# Charge and shape at an antibody interface with a DsbD domain

A protein surface that mixes acidic, basic and hydrophobic side chains poses an awkward problem. A charge that complements one residue may repel its neighbor, and covering a nonpolar patch can strip water from the polar groups beside it. Here an antibody Fv faces such a surface on an alphaproteobacterial protein containing the N-terminal domain of the thiol:disulfide interchange protein DsbD. The structures and all effects on binding are computed, not measured.

Target sequence: MRLILLCLLLWSPPTLAASESSAWQRHEAVSARLITTATTIAVELKLADGWHTYWREPGASGIAPEFTYTTSPNIEIGAVVYPPPIFVDDGSGGYYGYEGGVIFQSPLHRLNAGAGHIGLSLFIGVCRDLCVPVQFDWQVDISAITR

Starting antibody: VH: QVQLQQSDAELVKPGASVKISCKASGYTFTDEYMHWAKQKPEQGLEWIGYIDPENGETKYNEKFKGKATLTADKSSSTAYMQLNSLTSEDSAVYFCKRLAFDHWGQGTTLTVSS VL: DIQMTQSPASLSVSVGETVTITCRASENIRLFFAWYQQKQGKSPQLLVYAAKKLADGVPSRFSGSGSGTQYSLKINSLQSEDFGSYYCQHYPNGVETFGGGTRLEIK

Structure prediction before any mutation:
Amino acid sequence: MRLILLCLLLWSPPTLAASESSAWQRHEAVSARLITTATTIAVELKLADGWHTYWREPGASGIAPEFTYTTSPNIEIGAVVYPPPIFVDDGSGGYYGYEGGVIFQSPLHRLNAGAGHIGLSLFIGVCRDLCVPVQFDWQVDISAITR
Amino acid sequence: QVQLQQSDAELVKPGASVKISCKASGYTFTDEYMHWAKQKPEQGLEWIGYIDPENGETKYNEKFKGKATLTADKSSSTAYMQLNSLTSEDSAVYFCKRLAFDHWGQGTTLTVSS
Amino acid sequence: DIQMTQSPASLSVSVGETVTITCRASENIRLFFAWYQQKQGKSPQLLVYAAKKLADGVPSRFSGSGSGTQYSLKINSLQSEDFGSYYCQHYPNGVETFGGGTRLEIK
Repeated sequence: MRLILLCLLLWSPPTLAASESSAWQRHEAVSARLITTATTIAVELKLADGWHTYWREPGASGIAPEFTYTTSPNIEIGAVVYPPPIFVDDGSGGYYGYEGGVIFQSPLHRLNAGAGHIGLSLFIGVCRDLCVPVQFDWQVDISAITR
Repeated sequence: QVQLQQSDAELVKPGASVKISCKASGYTFTDEYMHWAKQKPEQGLEWIGYIDPENGETKYNEKFKGKATLTADKSSSTAYMQLNSLTSEDSAVYFCKRLAFDHWGQGTTLTVSS
Repeated sequence: DIQMTQSPASLSVSVGETVTITCRASENIRLFFAWYQQKQGKSPQLLVYAAKKLADGVPSRFSGSGSGTQYSLKINSLQSEDFGSYYCQHYPNGVETFGGGTRLEIK
């Protein structure tokens, strides 16, 4: 009991890094939310059954995602990290993309401890028997680091 | 298989309201938006708006704001369009449709006659 | 709002001929474009989506083409069942716009 109590008192589990998520924005074939941590900004997509979206290099007939960031001067956003896509042979040249769920993640770099702001516009094509354009827009305040 | 079954043709007087139904089957009703369109004889199609049956969220063509009201009943898998303050300009065939799989209802003819 | 201008409004042709129907958008609409066929008294049926992809079950004599603001539907070797009305459609994020239609009649 004394050694077990001492180990429990001396070791706290690491606090998970704070993350903030936006509400889900729902469109006909896809929902999206923004997830931010101290070092990342990510878009989580949830595609309706049978719908797909596209990779950075989607193929001849696909539509690459278009990410547009606007940031306060003390914030930099790194390149989007695209998960490995699937290839689907659809009889018309095929495409590289995603079904079900996908997370597009970018590094978030703070240049100082001050408060900041991130605006993100994401434009994607989502397809099944038709293709539809979907635009998501987020505005996120980043709190100053305080002691 | 997907089916969109609309209510029967309506003959109504000017100034009245009408409610057109669209019963969906063959898919999960709440997974897809329901769209509505108007077609007058020998004229093109006009988009009226959509409803998200999951949460009741709607979007309207500006031309139809105040004219059309879209609703959905999850328990019966039925979408509805109410048209208010009817005039002869509202006489048309009205369609419900899905975007996916390109399914249209059979159309509901509305005749507004004094 | 995006305007869709479809031409011609009507066309009288014989079985076996090749026809082309056009749609012009008031601004660039990318791939968010479709063609529909409508028979008298019926609902429209999808022919082509994403400007050039044939819907399931559509004969290969139909083809779509175009980009930007200008799109075409071509019917090679017209068949008797191809007579009817044709509509183009643009569907941006939740807003749909239709062309005025083309009536294709037997000469």

Residues are numbered sequentially along each chain, not by an antibody convention. Each mutant is made from, and compared with, the best design so far, called the incumbent. The first incumbent is the starting antibody, which has no reliably modelled binding pose.

## The heavy-chain loops and the target's arginines

The first replacement is heavy-chain Asp52Ser in CDR-H2, where no contacts can yet be assigned. Predicted affinity is lower, and the serine is dropped. The pose remains uncertain, so the structure offers no explanation.

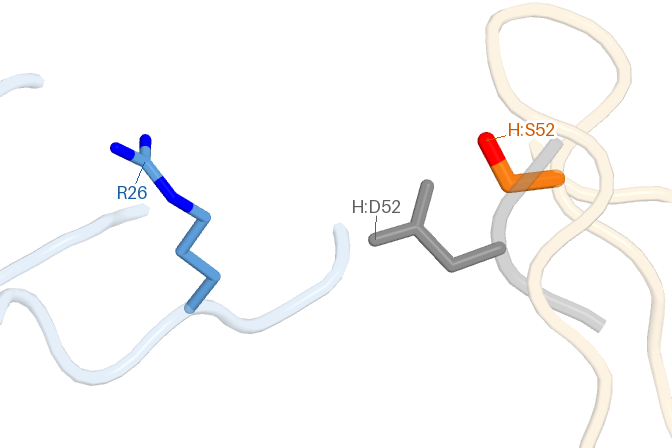
Heavy-chain Asp52Ser near target Arg26, with the old side chain gray, the new one orange and target residues blue. The close-ups each come from a single predicted structure, whose polar contacts are dashed; the description keeps to bonds found in a majority of the models.

Heavy-chain Phe101Glu puts an acid in place of a CDR-H3 ring that likewise has no assignable partner. Predicted affinity is higher, and this mutant becomes the incumbent. A defined pose emerges: Glu101 lies against target Arg128 and Asp129, forming a salt bridge with the arginine and a hydrogen bond from its own backbone to the aspartate. The charge pair plausibly helps locate the loop.

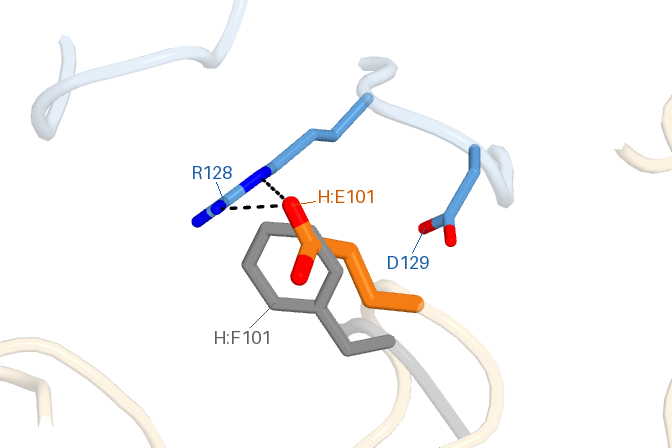
Heavy-chain Phe101Glu with target Arg128 and Asp129.

The next mutant combines heavy-chain Ala100Asp with light-chain Tyr91Phe. The alanine rests on target Trp51, and the CDR-L3 tyrosine on target Leu130. The pair gives higher predicted affinity, and both are kept. Asp100 forms a salt bridge with target Arg128, although it also lies against the like-charged Asp129, and Glu101 loses its packing on that arginine. Phe91, lacking the hydroxyl, touches target Val132 as well as Leu130. Either the charge pair or the wider nonpolar contact could account for the gain.

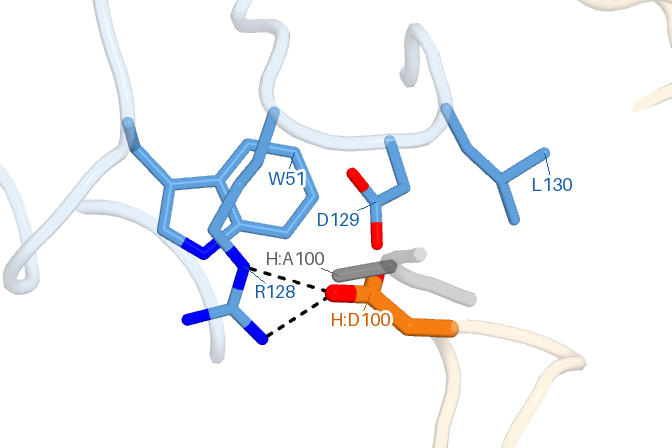
Heavy-chain Ala100Asp with target Trp51, Arg128, Asp129 and Leu130.

Heavy-chain Glu101Pro removes a carboxylate that now sits close to target Asp129. Predicted affinity is higher again, and the proline stays. It only grazes target Arg128 and Asp129, but neighboring Asp100 gains hydrogen bonds to Arg128 and to the backbone of Leu130. With Asp100 serving the arginine, the second acid has probably become a source of repulsion. Proline may also steady the loop.

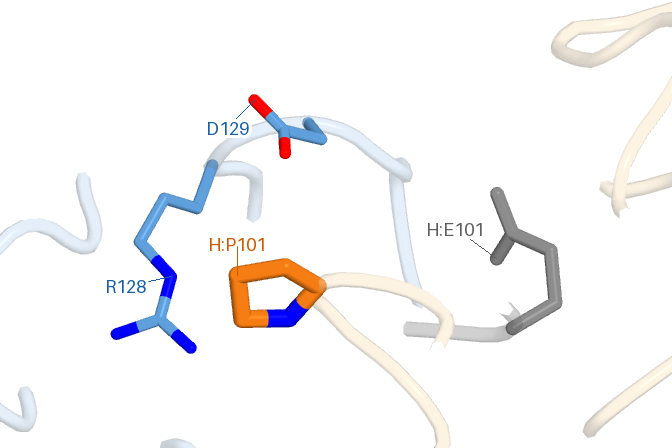
Heavy-chain Glu101Pro with target Arg128 and Asp129, the old binder superimposed on the new pose.

Heavy-chain Tyr33Phe and Pro101Phe come together. The CDR-H1 tyrosine lies against target His27 and Glu28, while the proline skims Arg128 and Asp129. This mutant has much lower predicted affinity and is discarded. Phe33 keeps the tyrosine's partners, but Phe101 finds no lasting contact, and Asp100 loses its backbone hydrogen bond to target Arg128. A disturbed CDR-H3 is a likely cause, though this pair alone cannot establish it.

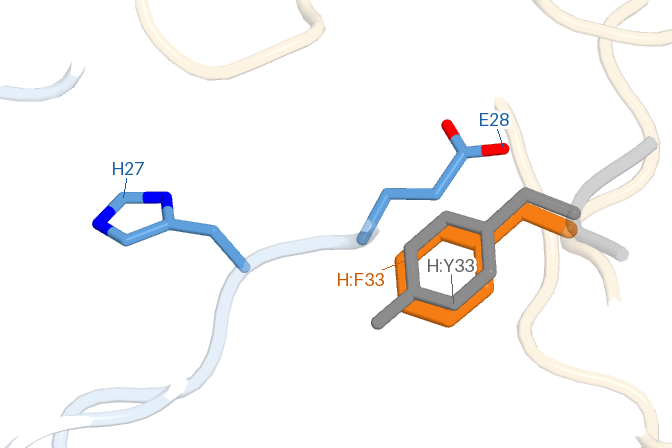
Heavy-chain Tyr33Phe with target His27 and Glu28.

## The light-chain rings and the target's nonpolar face

Heavy-chain His35Tyr is combined with light-chain Phe32Trp, Pro92Tyr and Gly94Arg. His35 hydrogen-bonds to target Glu28, and Phe32 covers target Ile63, Phe123, Gly125, Cys131, Val132 and Pro133. Pro92 brushes target Pro133, and Gly94 brushes Glu28 and Val132. Predicted affinity is far lower, so the incumbent stands. No dependable pose survives. Every replacement adds bulk, which suggests crowding without showing where.

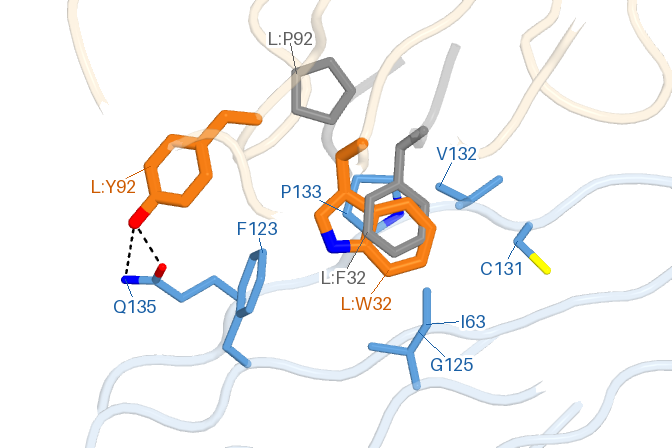
Light-chain Phe32Trp and Pro92Tyr with target Ile63, Phe123, Gly125, Cys131, Val132, Pro133 and Gln135.

Another mutant joins heavy-chain Tyr33Asn to light-chain Arg30Gln, Tyr49Arg and Phe91Leu. Tyr33 contacts target His27 and Glu28, while Arg30 pairs with target Glu66 and rests on Phe123. Tyr49, a framework residue, lies on target Asp129 and Leu130, and Phe91 spans Leu130, Val132 and Pro133. The result is much lower predicted affinity, and none is kept.

Asn33 hydrogen-bonds to target Glu28, and Arg49 gains a salt bridge with Asp129 and hydrogen bonds to the adjacent target backbone. However, Asn33 leaves His27, Gln30 forfeits the Glu66 bridge, and Leu91 retains only Leu130. The new polar bonds apparently cannot repay the combined losses.

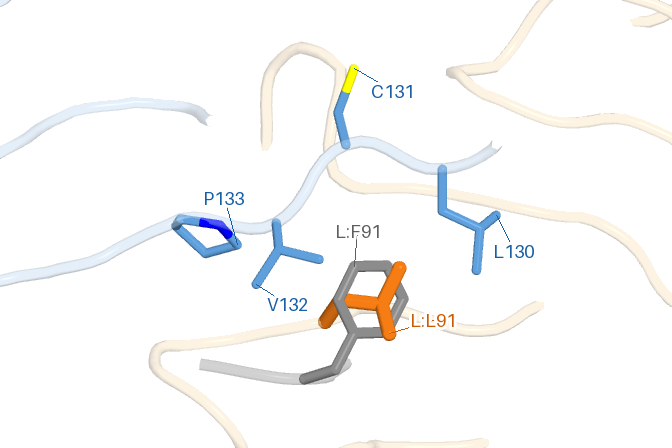
Light-chain Phe91Leu with target Leu130, Cys131, Val132 and Pro133.

## CDR-H3 and the target's Arg128 loop

Heavy-chain Asp31Glu is paired with heavy-chain Pro101Phe. The aspartate has no persistent target partner, and the proline sits at the edge of target Arg128 and Asp129. Predicted affinity is far lower, leaving the incumbent in place. Neither new side chain engages the target steadily, and Asp100 loses its hydrogen bonds to target Arg128 and the Leu130 backbone. Both phenylalanine mutants thus disturb Asp100, suggesting that position 101 acts through its neighbor.

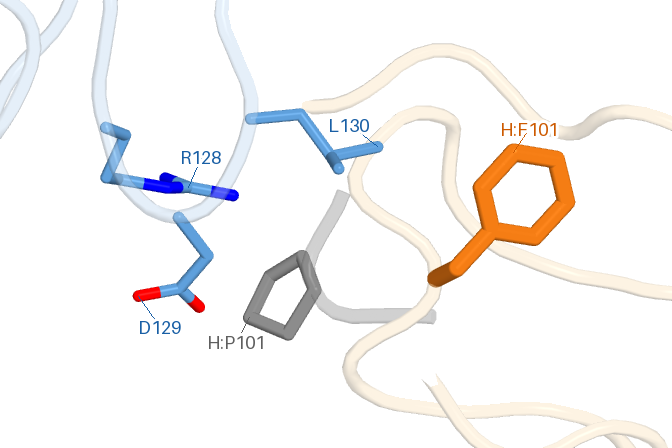
Heavy-chain Pro101Phe with target Arg128, Asp129 and Leu130.

Heavy-chain Tyr33Phe returns alongside heavy-chain Asp100Ser. Tyr33 lies on target His27 and Glu28. Asp100 touches target Trp51, pairs with Arg128 and hydrogen-bonds to the backbone of Asp129 and Leu130. Lower predicted affinity follows, and the pair is set aside. Phe33 preserves the ring contacts. Ser100 still touches Trp51 and hydrogen-bonds to Arg128 and Asp129, but the salt bridge and the bonds to the target backbone are gone, which may explain the decline.

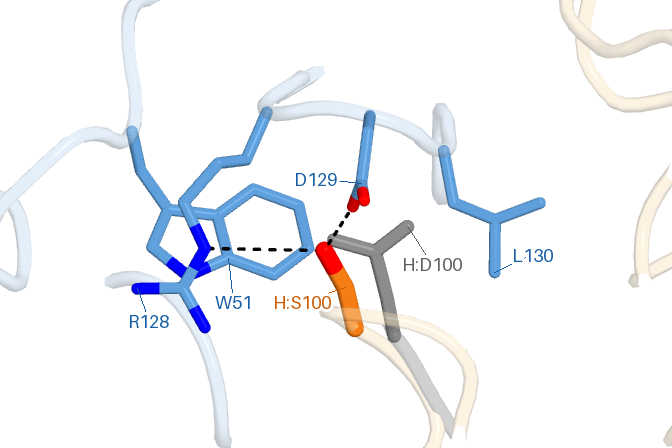
Heavy-chain Asp100Ser with target Trp51, Arg128, Asp129 and Leu130.

## CDR-L3 and the target's Pro133 strand

Light-chain Asn93Gln lengthens an amide side chain by one methylene. The asparagine touches target His27, shares a backbone-to-backbone hydrogen bond with Pro133 and bonds to the backbone of Gln135. Predicted affinity is much lower, and asparagine stays. Gln93 keeps the Gln135 bond and adds packing on target Val134 and Gln135, but the Pro133 bond disappears, as does light-chain Phe91's contact with that proline. The extra length probably pushes the loop out of register with the strand.

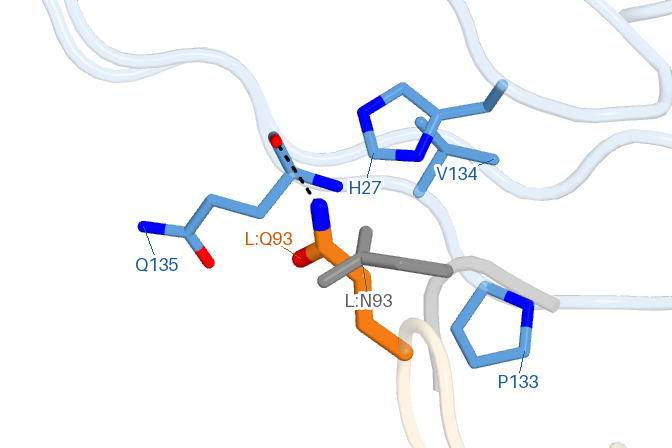
Light-chain Asn93Gln with target His27, Pro133, Val134 and Gln135.

## CDR-H1 and the light-chain framework

Heavy-chain Asp31Glu is next made alone, at a position without a steady contact. Predicted affinity is essentially unchanged, and the incumbent remains. Glu31 approaches the like-charged target Asp49 at no evident cost. This implicates Pro101Phe in the large loss seen when the two were combined.

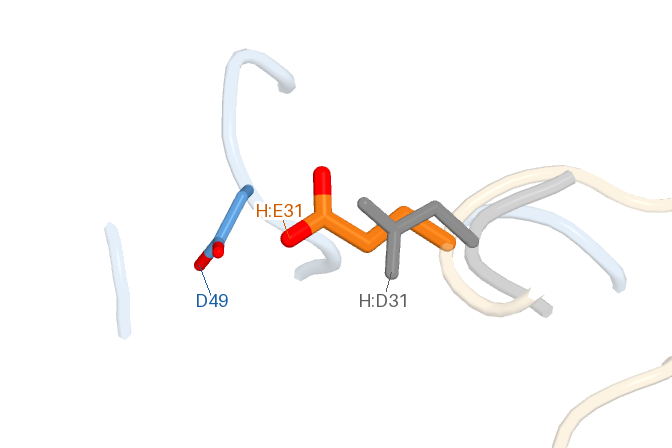
Heavy-chain Asp31Glu with target Asp49.

Heavy-chain Asp31Glu and Glu32Asp are then combined with light-chain Phe33Leu and Tyr49Lys. Heavy-chain Asp31 and light-chain Phe33 have no regular partners, Glu32 forms a salt bridge with target Arg128, and Tyr49 rests on target Asp129 and Leu130. Predicted affinity is higher, and all four enter the incumbent.

Glu31 again nears target Asp49, Asp32 preserves the Arg128 bridge, and Leu33 makes no steady contact. Lys49 keeps both of the tyrosine's partners and adds a salt bridge with Asp129. Lysine suits such a boundary, with methylenes for packing and a charged tip for the acid. Its contribution is not isolated, however, and arginine formed the same bridge in a mutant that fared poorly.

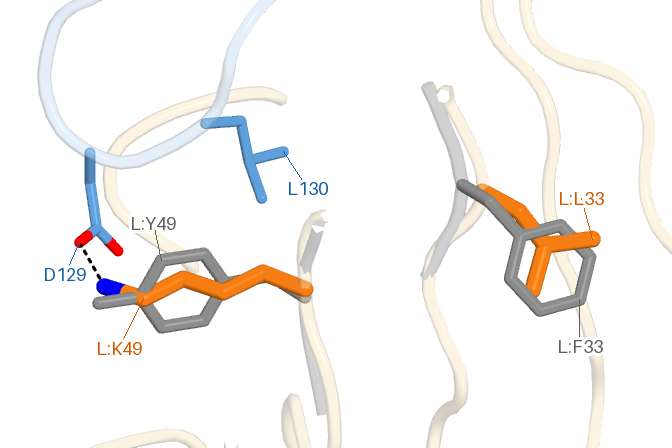
Light-chain Tyr49Lys and Phe33Leu with target Asp129 and Leu130.

## The ring contacts and their neighbors

Heavy-chain Tyr33Met accompanies light-chain Gly94Leu. The tyrosine covers target His27 and Glu28, and the glycine just reaches Val132. Predicted affinity is far lower, and both are dropped. Met33 retains only Glu28, while Leu94 presses against target His27, Glu28 and Val132. Heavy-chain Glu57 also loses its salt bridge with target Arg26. Loss of the ring or intrusion of the leucine could have shifted this region.

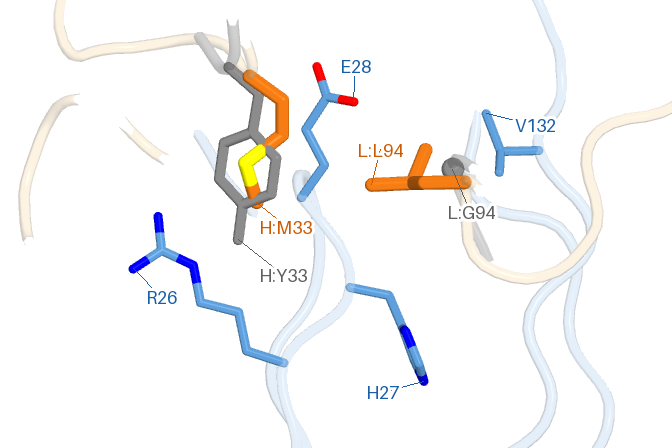
Heavy-chain Tyr33Met and light-chain Gly94Leu with target Arg26, His27, Glu28 and Val132.

Light-chain Phe32Thr and Asn93Leu alter the ring on the target's nonpolar face and the amide bonded to its Pro133–Gln135 strand. Predicted affinity is much lower, and the incumbent is retained. The pose can no longer be placed reliably. Threonine offers less surface and leucine has no side-chain hydrogen bonds, so either could be responsible.

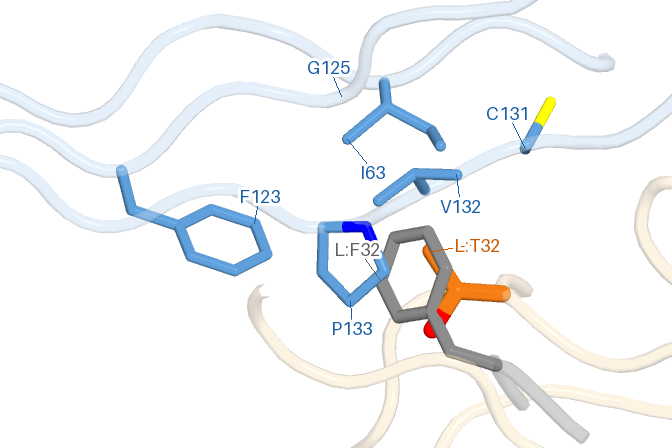
Light-chain Phe32Thr with target Ile63, Phe123, Gly125, Cys131, Val132 and Pro133.

Heavy-chain Tyr33Phe, made alone, removes the hydroxyl from the ring against target His27 and Glu28. Predicted affinity is about the same, and tyrosine is kept. Phe33 holds both contacts and adds a hydrogen bond from its backbone to Glu28. The hydroxyl appears dispensable, which points to Pro101Phe and Asp100Ser as the costly partners in the earlier pairs, although those used a previous incumbent.

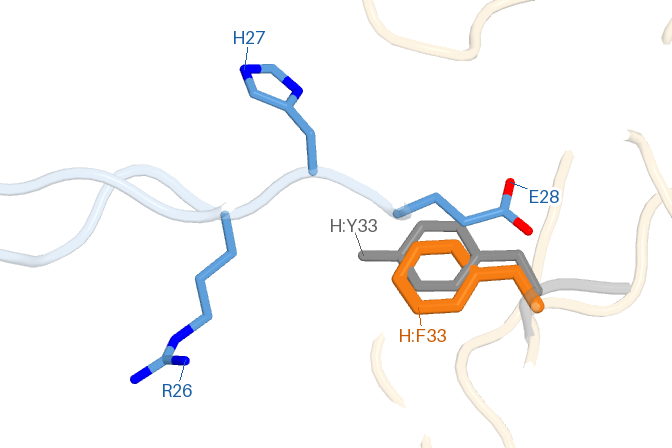
Heavy-chain Tyr33Phe with target Arg26, His27 and Glu28.

## What the target wants

The best design carries heavy-chain Asp31Glu, Glu32Asp, Ala100Asp and Phe101Pro, with light-chain Phe33Leu, Tyr49Lys and Tyr91Phe. Its predicted affinity is far higher than that of the starting antibody, and its interface is confidently modelled.

Final antibody: VH: QVQLQQSDAELVKPGASVKISCKASGYTFTEDYMHWAKQKPEQGLEWIGYIDPENGETKYNEKFKGKATLTADKSSSTAYMQLNSLTSEDSAVYFCKRLDPDHWGQGTTLTVSS VL: DIQMTQSPASLSVSVGETVTITCRASENIRLFLAWYQQKQGKSPQLLVKAAKKLADGVPSRFSGSGSGTQYSLKINSLQSEDFGSYYCQHFPNGVETFGGGTRLEIK

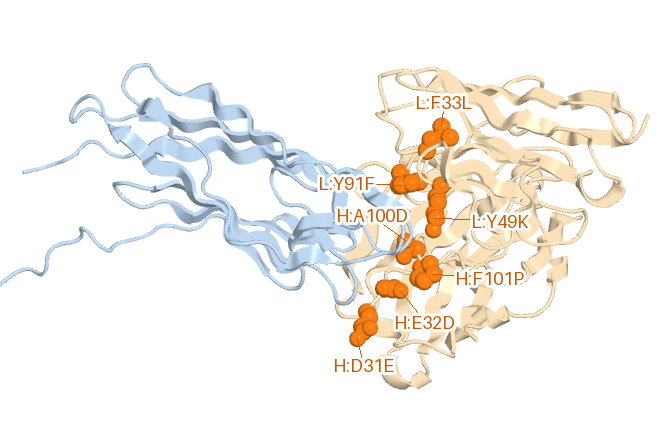
The final complex, with the target pale blue, the binder pale orange and side chains that differ from the start shown as orange spheres.

The predictions favor a nonpolar center bordered by matched charges. Light-chain Phe32 and Phe91 cover the target's hydrophobic face, with heavy-chain Leu99 and light-chain Leu46 against target Leu130. Heavy-chain acids meet the target's arginines: Asp32 and Asp100 at Arg128, and Asp52 and Glu57 at Arg26. Light-chain Arg30 and Lys49 answer target Glu66 and Asp129. Several of these preferences rest on modelled contacts and combined replacements only.

The predictions also favor proline at heavy-chain 101, the short amide of asparagine at light-chain 93, and either tyrosine or phenylalanine at heavy-chain 33, near the His35 bond to target Glu28. They disfavor phenylalanine at heavy-chain 101, a second acid there once Asp100 is present, and a longer side chain at light-chain 93. Less certainly, they argue against removing the charge at heavy-chain 100, resizing light-chain Phe32 or adding bulk at light-chain Gly94.